The target is the chaperone NapD from Ferrimonas.

Target sequence: MGLNEAQTTQVKTLSDTVHISGLVVSCVAELEGEVIPALAQIPGCELHTKTDDGKLVVTLERESQQSTSDAMDAIAAIEGVLNTALAYHRVEQL

Starting antibody Fv: VH: EVQLVQSGAEVKKPGSSVKVSCKASGGTSGFVIYSWVRQAPGQGLEWMGAILLQVGTPNYAQKFQGRVTITADESTSTAYMELSSLRSEDTAVYYCARQESPRREPDYWGQGTLVTVSS VL: NFMLTQPHSVSESPGKTVTISCTRSSGSIGSNPVQWYQQRPGSAPTTVIYEHNKRPSGVPDRFSGSIDSSSNSASLTISGLKTEDEADYYCQSYGDNGTYKVFGGGTKLTVL

A model of the two together, with the target as the first chain:
Amino acid sequence: MGLNEAQTTQVKTLSDTVHISGLVVSCVAELEGEVIPALAQIPGCELHTKTDDGKLVVTLERESQQSTSDAMDAIAAIEGVLNTALAYHRVEQL
Amino acid sequence: EVQLVQSGAEVKKPGSSVKVSCKASGGTSGFVIYSWVRQAPGQGLEWMGAILLQVGTPNYAQKFQGRVTITADESTSTAYMELSSLRSEDTAVYYCARQESPRREPDYWGQGTLVTVSS
Amino acid sequence: NFMLTQPHSVSESPGKTVTISCTRSSGSIGSNPVQWYQQRPGSAPTTVIYEHNKRPSGVPDRFSGSIDSSSNSASLTISGLKTEDEADYYCQSYGDNGTYKVFGGGTKLTVL
Repeated sequence: MGLNEAQTTQVKTLSDTVHISGLVVSCVAELEGEVIPALAQIPGCELHTKTDDGKLVVTLERESQQSTSDAMDAIAAIEGVLNTALAYHRVEQL
Repeated sequence: EVQLVQSGAEVKKPGSSVKVSCKASGGTSGFVIYSWVRQAPGQGLEWMGAILLQVGTPNYAQKFQGRVTITADESTSTAYMELSSLRSEDTAVYYCARQESPRREPDYWGQGTLVTVSS
Repeated sequence: NFMLTQPHSVSESPGKTVTISCTRSSGSIGSNPVQWYQQRPGSAPTTVIYEHNKRPSGVPDRFSGSIDSSSNSASLTISGLKTEDEADYYCQSYGDNGTYKVFGGGTKLTVL
């Protein structure tokens, strides 16, 4: 039982989960064209659709709760984002 | 696997309304779209409208605007479509379809509900 | 506002390959995912292809989907045709609002 097995177990435990979040992002209508490409730059972030009332339906896949929180903060910081509402959050074992 | 069970066949008179239900079982938490699609005898599939559950605002085909109402009840996993001012040309099989993760997952379809409009 | 155009019917012999086309009149086929549905007589539609070329669980790998940006079209290809493949096939894609769906007119596949 060497350090490599302990490190491997810890890394496997951390990488064995995925955090999947559904987000409804409201944005300034005139800035939607800038917000959409900015969302695409966030790792694990995908735009699925938008609605007629200007909401963006986004999923976010991250490796941890902290990484999820960091990505949500990054989304909220995009110029033109008015609100980011969490619609669901789940954790899946890989 | 998601299963969708629709309410039973209905016979309606012209000028009346019909409300079809669609109960889902299975699936996972996530974004959900319920779509309503009809098929008149010998005809193709015609999209009527949809509701994205987590947004709550339905979207309707222009042809049905003003006559159709689509709602969903998350607590019972049931979607509804109500069509008013029925005419004989509204005779069709009415399907619900449910899609998780819009545009990114397959639709699952209910068995269909025959609505016959006759005098 | 757009249309999806399919041939009205196609036929082919068992064991052969058939391709059903779906041409989009405006907007990019590549930017708007395409679904394909199979409808056997008397039955509800079932999804055989989604997101251009993906198969739901349980759909045989002899069903495949593709797109061609130059002709702004999608195709459903069924290889190794079986008599059970005889059905109506519909393509479907999305408008600007991703809840808004447009269906093609349908293609009747006859397996001779």

All structures and binding effects were predicted from computer-generated interfaces, not measured.

The first trial made the mutation L:G98R in CDR-L3 (H: and L: mark the antibody's heavy and light chains, target residues have no prefix, and each chain is numbered sequentially). The backbone of L:Gly98 had hydrogen-bonded to Thr49, on a target strand. Here the mutation lowered predicted binding, so the starting design remained the running best. The variant could not be placed reliably on the target. Arginine may have been hard to accommodate, but no contacts were available to test that idea.

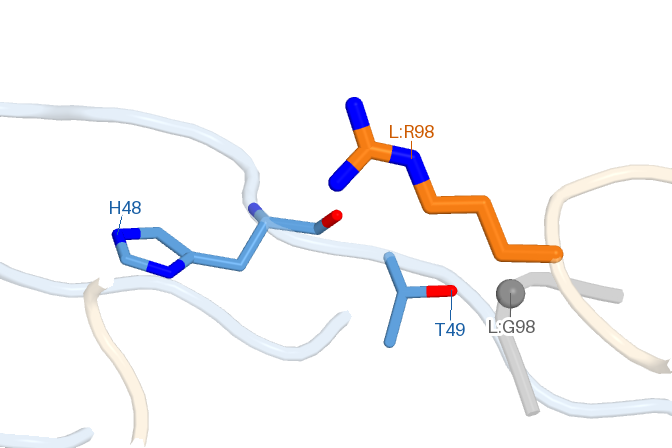
L:G98R is overlaid on the earlier design's pose beside His48 and Thr49, with the old side chain gray, the new one orange and target residues blue. Dashes in these pictures mark polar contacts in a single prediction; the text counts only contacts that most of the models share.

The second trial combined H:Q54I and H:N59K in CDR-H2. H:Gln54 had rested against Ala87, while H:Asn59 had only grazed Asp52. Predicted binding after these mutations was much weaker, and both were dropped. Again no dependable pose emerged, and this trial alone could not divide the loss between them.

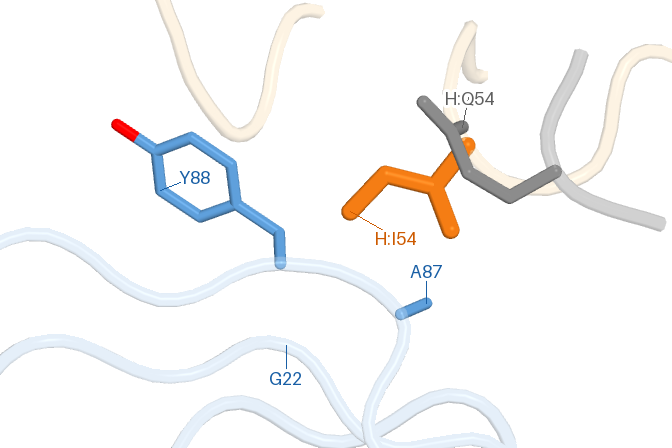
H:Q54I is shown with Gly22, Ala87 and Tyr88.

The third trial, H:L52V, shortened a CDR-H2 side chain that had packed against Val57. The variant behaved in the model as an improved binder and became the running best. H:Val52 itself only brushed Thr49 and Val57, but H:Thr57 now met Thr51, H:Asn59 hydrogen-bonded to the Lys50 backbone, and H:Pro102 reached His48. The smaller residue probably let the surrounding loops settle closer to the target.

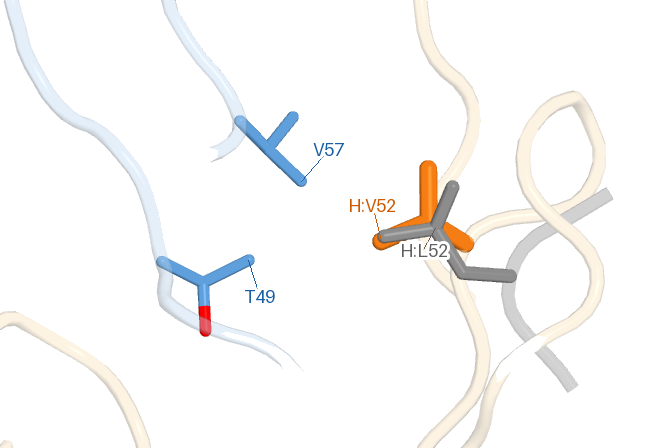
H:L52V is shown with Thr49 and Val57.

The fourth trial, L:G98K, returned to the glycine whose backbone bonded to Thr49. Here the mutation kept predicted binding about steady and was not carried forward. L:Lys98 preserved that bond, formed a salt bridge with Glu46, hydrogen-bonded to the Leu47 backbone and lay against His48, which H:Arg103 no longer packed against. That loss, along with the cost of ordering a flexible lysine, may have cancelled the gains.

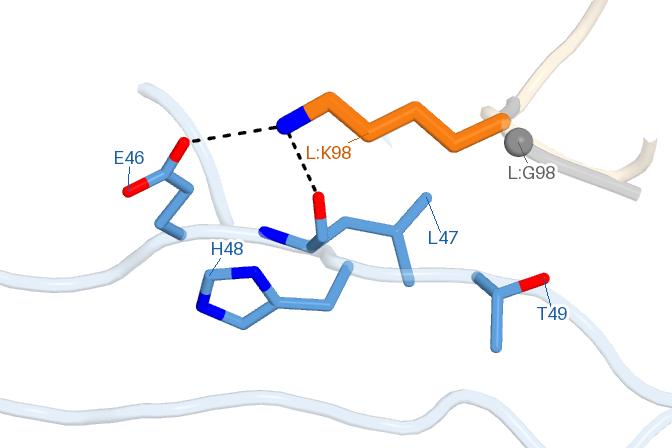
L:G98K appears beside Glu46, Leu47, His48 and Thr49.

The fifth trial paired H:S29W with H:N59K. In CDR-H1, the backbone of H:Ser29 had hydrogen-bonded to Arg90, while H:Asn59 had bonded to the Lys50 backbone and touched Thr51 and Asp52. Computed binding after the pair was weaker, so neither was kept. The tryptophan lay against Ile20, Tyr88 and Arg90, and the lysine formed a salt bridge with Asp52. The old hydrogen bonds disappeared, however, as did contacts from H:Phe31 to Thr59 and from L:Asn97 to Leu47. These losses may have outweighed the new packing.

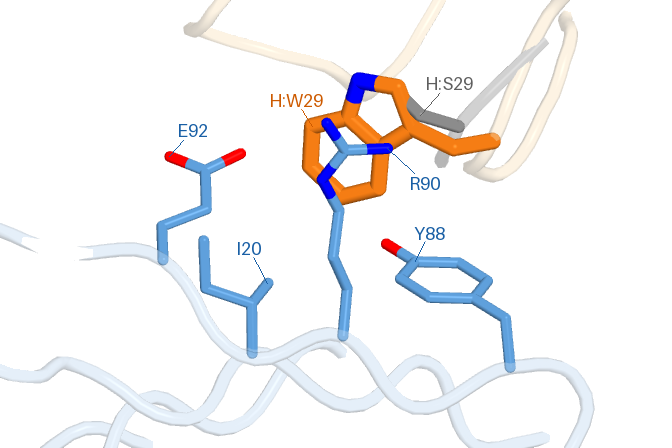
H:S29W is shown with Ile20, Tyr88, Arg90 and Glu92.

The sixth trial made H:P102N in CDR-H3 and L:T99Q in CDR-L3, where the proline had contacted His48 and the threonine Lys50. The variant was predicted to behave much like the running best, which stayed in place. H:Asn102 made no lasting contact, but H:Ser101 took over at His48. L:Gln99 stayed against Lys50 and hydrogen-bonded to Asp52, while H:Thr57 lost its bond to Asp53. The exchanges appeared to balance.

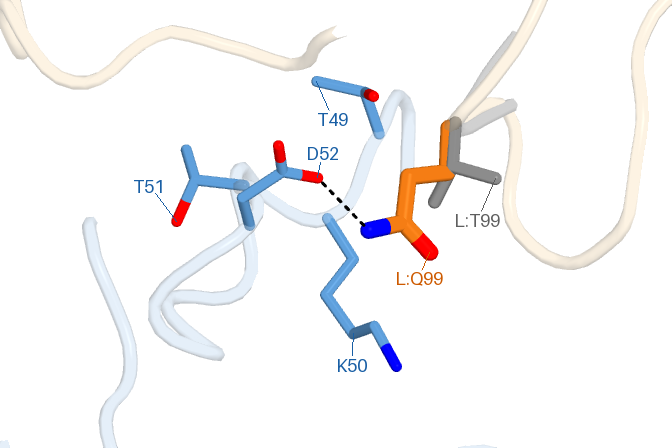
L:T99Q appears with Thr49, Lys50, Thr51 and Asp52.

The seventh trial, H:R103K, replaced a CDR-H3 arginine that had packed against Glu46 and His48 and formed a salt bridge with the glutamate. Here the mutation left modelled binding essentially unchanged and was not adopted. H:Lys103 still touched His48, and neighbouring H:Arg104 paired with Glu46, leaving the like charge of Arg90. One basic residue seemed able to cover for another.

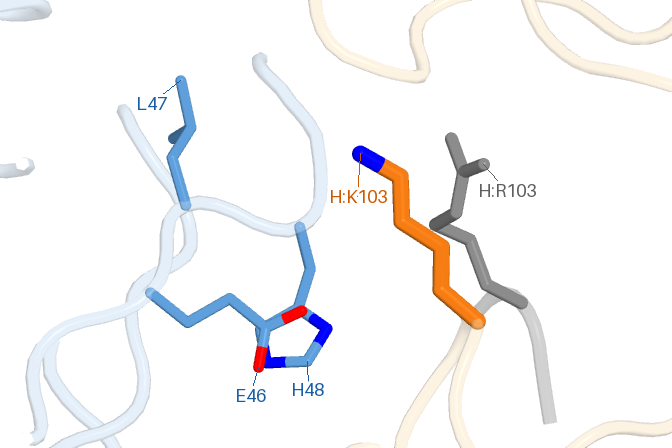
H:R103K is shown with Glu46, Leu47 and His48.

The eighth trial tested H:N59K alone, replacing the asparagine that had bonded to the Lys50 backbone and rested on Thr51 and Asp52. Predicted binding after this mutation was weaker, and the asparagine stayed. H:Lys59 formed a salt bridge with Asp52 but gave up the backbone bond. Elsewhere H:Ser101 gained a hydrogen bond to His48, H:Pro102 left that histidine, and H:Arg104 lost a salt bridge with Glu61. A charge pair on a target loop was probably a poor substitute for the close fit of a short amide.

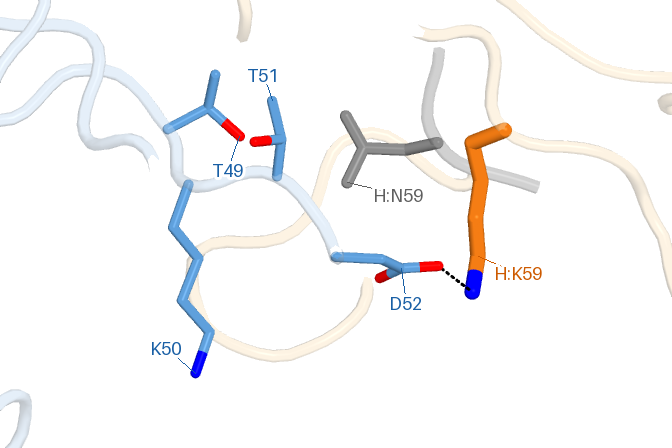
H:N59K appears beside Thr49, Lys50, Thr51 and Asp52.

The ninth trial made H:F31K in CDR-H1. The phenylalanine had covered a patch of target strands formed by Gly22, Leu23, Val24, Val57, Thr59, Ala87 and Tyr88. The variant behaved in the model as a severely compromised binder and was discarded. The antibody adopted a different pose, with H:Lys31 touching the target's Leu31 and Glu79 and forming a salt bridge with Glu34. The largely nonpolar patch presumably could not accept a charge in place of the ring that had anchored the original pose.

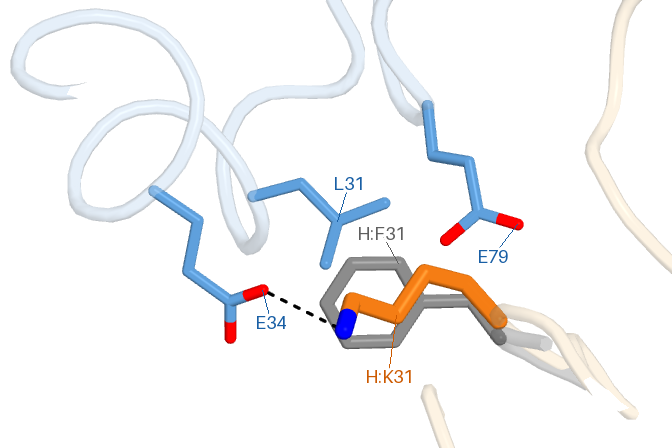
H:F31K is shown with target Leu31, Glu34 and Glu79, with the earlier binder overlaid on the variant's pose.

The tenth trial, L:T99S, removed a methyl group from the threonine lying against Lys50. Here the mutation raised predicted binding and joined H:L52V in the running best. L:Ser99 maintained the contact, and nearby L:Asp96 gained a salt bridge with Lys50. The smaller side chain may have given those charges room to meet.

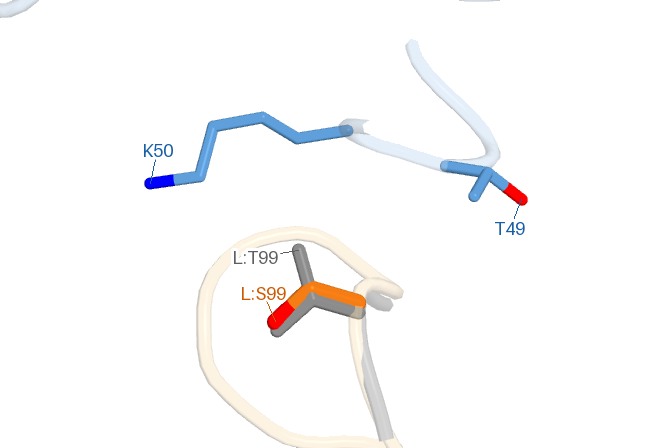
L:T99S is shown with Thr49 and Lys50.

The eleventh trial combined H:F31R and H:V55A. H:Phe31 had occupied its nonpolar patch, while H:Val55 in CDR-H2 had made only glancing contact with Val24, Thr51, Lys55 and Val57. Binding after these mutations was predicted to be much weaker, and both were rejected. No reliable pose was found. Given the lysine result, another positive charge replacing H:Phe31 was the likely cause, although a contribution from the alanine could not be excluded.

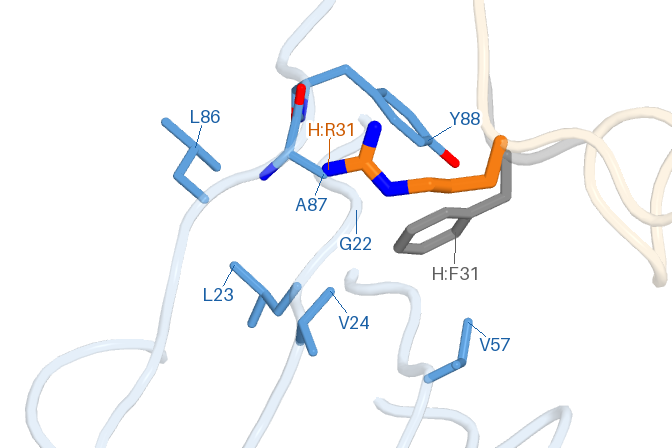
H:F31R is overlaid on the earlier design's pose among Gly22, Leu23, Val24, Val57, Leu86, Ala87 and Tyr88.

The twelfth trial made H:N59S and H:R103N. H:Asn59 had retained its bond to the Lys50 backbone and its packing on Thr51 and Asp52, whereas H:Arg103 had no consistent partner in this running best. The variant behaved as a much poorer binder in the predictions and was set aside. H:Ser59 only skimmed the asparagine's former partners, while H:Asn103 hydrogen-bonded to Glu46 and His48. Serine may have been too short to reach the Lys50 backbone, but neither mutation was tested alone.

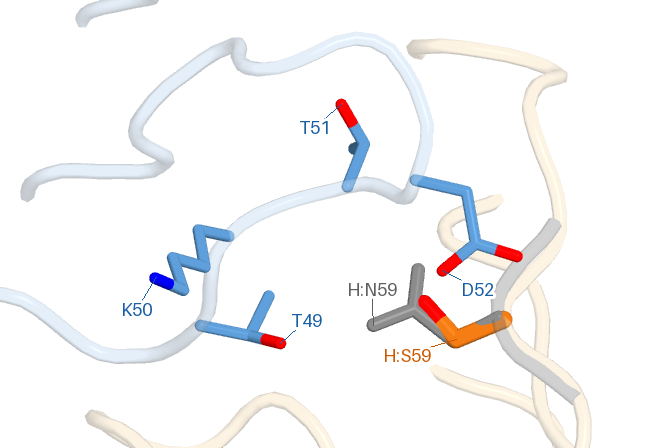
H:N59S appears with Thr49, Lys50, Thr51 and Asp52.

The thirteenth trial paired H:G30F in CDR-H1 with H:S101L in CDR-H3. The glycine had scarcely reached Tyr88 and Arg90, and the serine had made no stable target contact. Here the mutations raised computed binding, and both entered the running best. H:Phe30 packed against Tyr88 and Arg90, while H:Leu101 lay on His48 and hydrogen-bonded through its backbone to Tyr88. H:Ser29 also gained a hydrogen bond to Arg90, as did H:Arg103 to His48. The larger hydrophobic side chains probably filled unused space, though their separate contributions were unresolved.

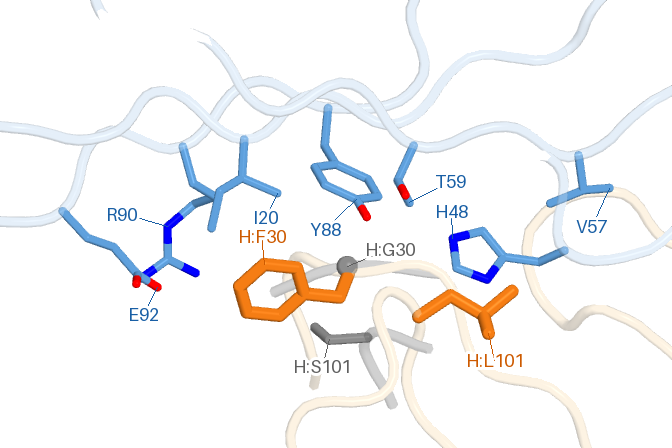
H:S101L and H:G30F are shown with Ile20, His48, Val57, Thr59, Tyr88, Arg90 and Glu92.

The fourteenth trial, L:S99L, enlarged a serine that by then only lightly touched Thr49 and Lys50. Predicted binding after the mutation was weaker, so serine was retained. L:Leu99 packed against Thr49 and H:Asn59 gained a bond to the Asp52 backbone, but the salt bridge between L:Asp96 and Lys50 vanished. So did contacts from L:Asn97 to Ile36 and from H:Arg103 to His48. Since this salt bridge had appeared with serine, the leucine probably displaced its partners. Glutamine may have been tolerated earlier because there was no such bridge to lose.

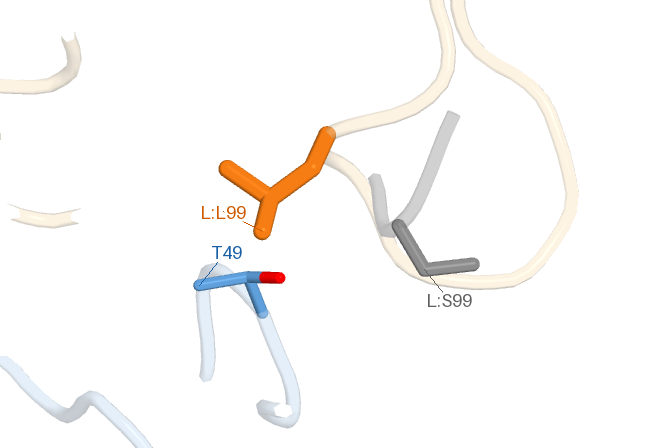
L:S99L is shown beside Thr49, with the earlier binder overlaid on the variant's pose.

The fifteenth trial, H:L101G, replaced the leucine that had rested on His48 and bonded through its backbone to Tyr88. The variant behaved in the model as a greatly weakened binder and was not kept. H:Gly101 hardly reached His48, and the bond to Tyr88 was gone. Despite some new contacts elsewhere, H:Ser29 lost its bond to Arg90, and H:Phe31 exchanged Val24 and Ala87 for Thr59. The leucine thus seemed both to supply packing and to steady CDR-H3, helping CDR-H1 stay seated.

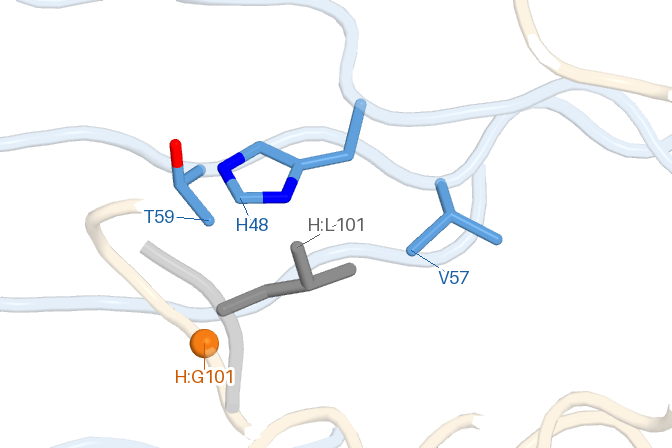
H:L101G appears with His48, Val57 and Thr59.

The best design overall came from the thirteenth trial. It carried H:G30F, H:L52V, H:S101L and L:T99S, had a confidently modelled interface, and was predicted to bind far better than the start.

Final sequence: VH: EVQLVQSGAEVKKPGSSVKVSCKASGGTSFFVIYSWVRQAPGQGLEWMGAIVLQVGTPNYAQKFQGRVTITADESTSTAYMELSSLRSEDTAVYYCARQELPRREPDYWGQGTLVTVSS VL: NFMLTQPHSVSESPGKTVTISCTRSSGSIGSNPVQWYQQRPGSAPTTVIYEHNKRPSGVPDRFSGSIDSSSNSASLTISGLKTEDEADYYCQSYGDNGSYKVFGGGTKLTVL

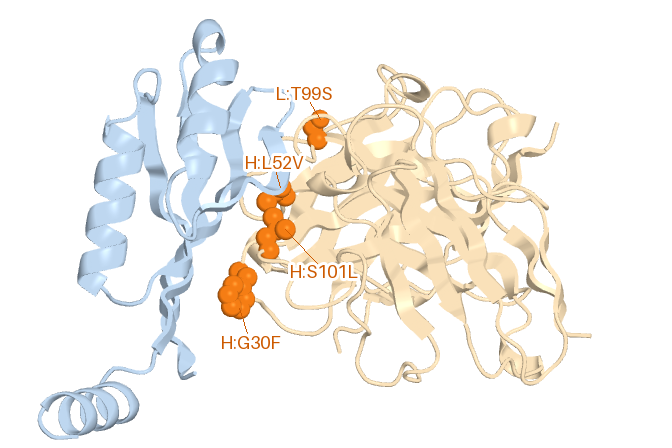
The whole final complex is shown with the target pale blue, the binder pale orange and side chains that differ from the start as orange spheres.

Against NapD, the predictions favored hydrophobic packing across the target's strands. The aromatic ring of H:Phe31 carried the patch around Val24, Val57 and Ala87, supported by H:Leu101 on His48 and probably by H:Phe30 on Tyr88 and Arg90. Along the stretch from Thr49 to Asp53, they favored closely fitted polar contacts: the amide of H:Asn59 with the Lys50 backbone, the backbone of L:Gly98 with Thr49, and the acidic L:Asp96 with Lys50. The compact H:Val52 and L:Ser99 were preferred, apparently because they let their neighbours engage, while lysine was tolerated in place of H:Arg103 or L:Gly98 without a predicted gain.

The changes to avoid, by the same predictions, were a positive charge replacing H:Phe31, glycine replacing H:Leu101, lysine and possibly serine replacing H:Asn59, leucine replacing L:Ser99, and arginine replacing L:Gly98.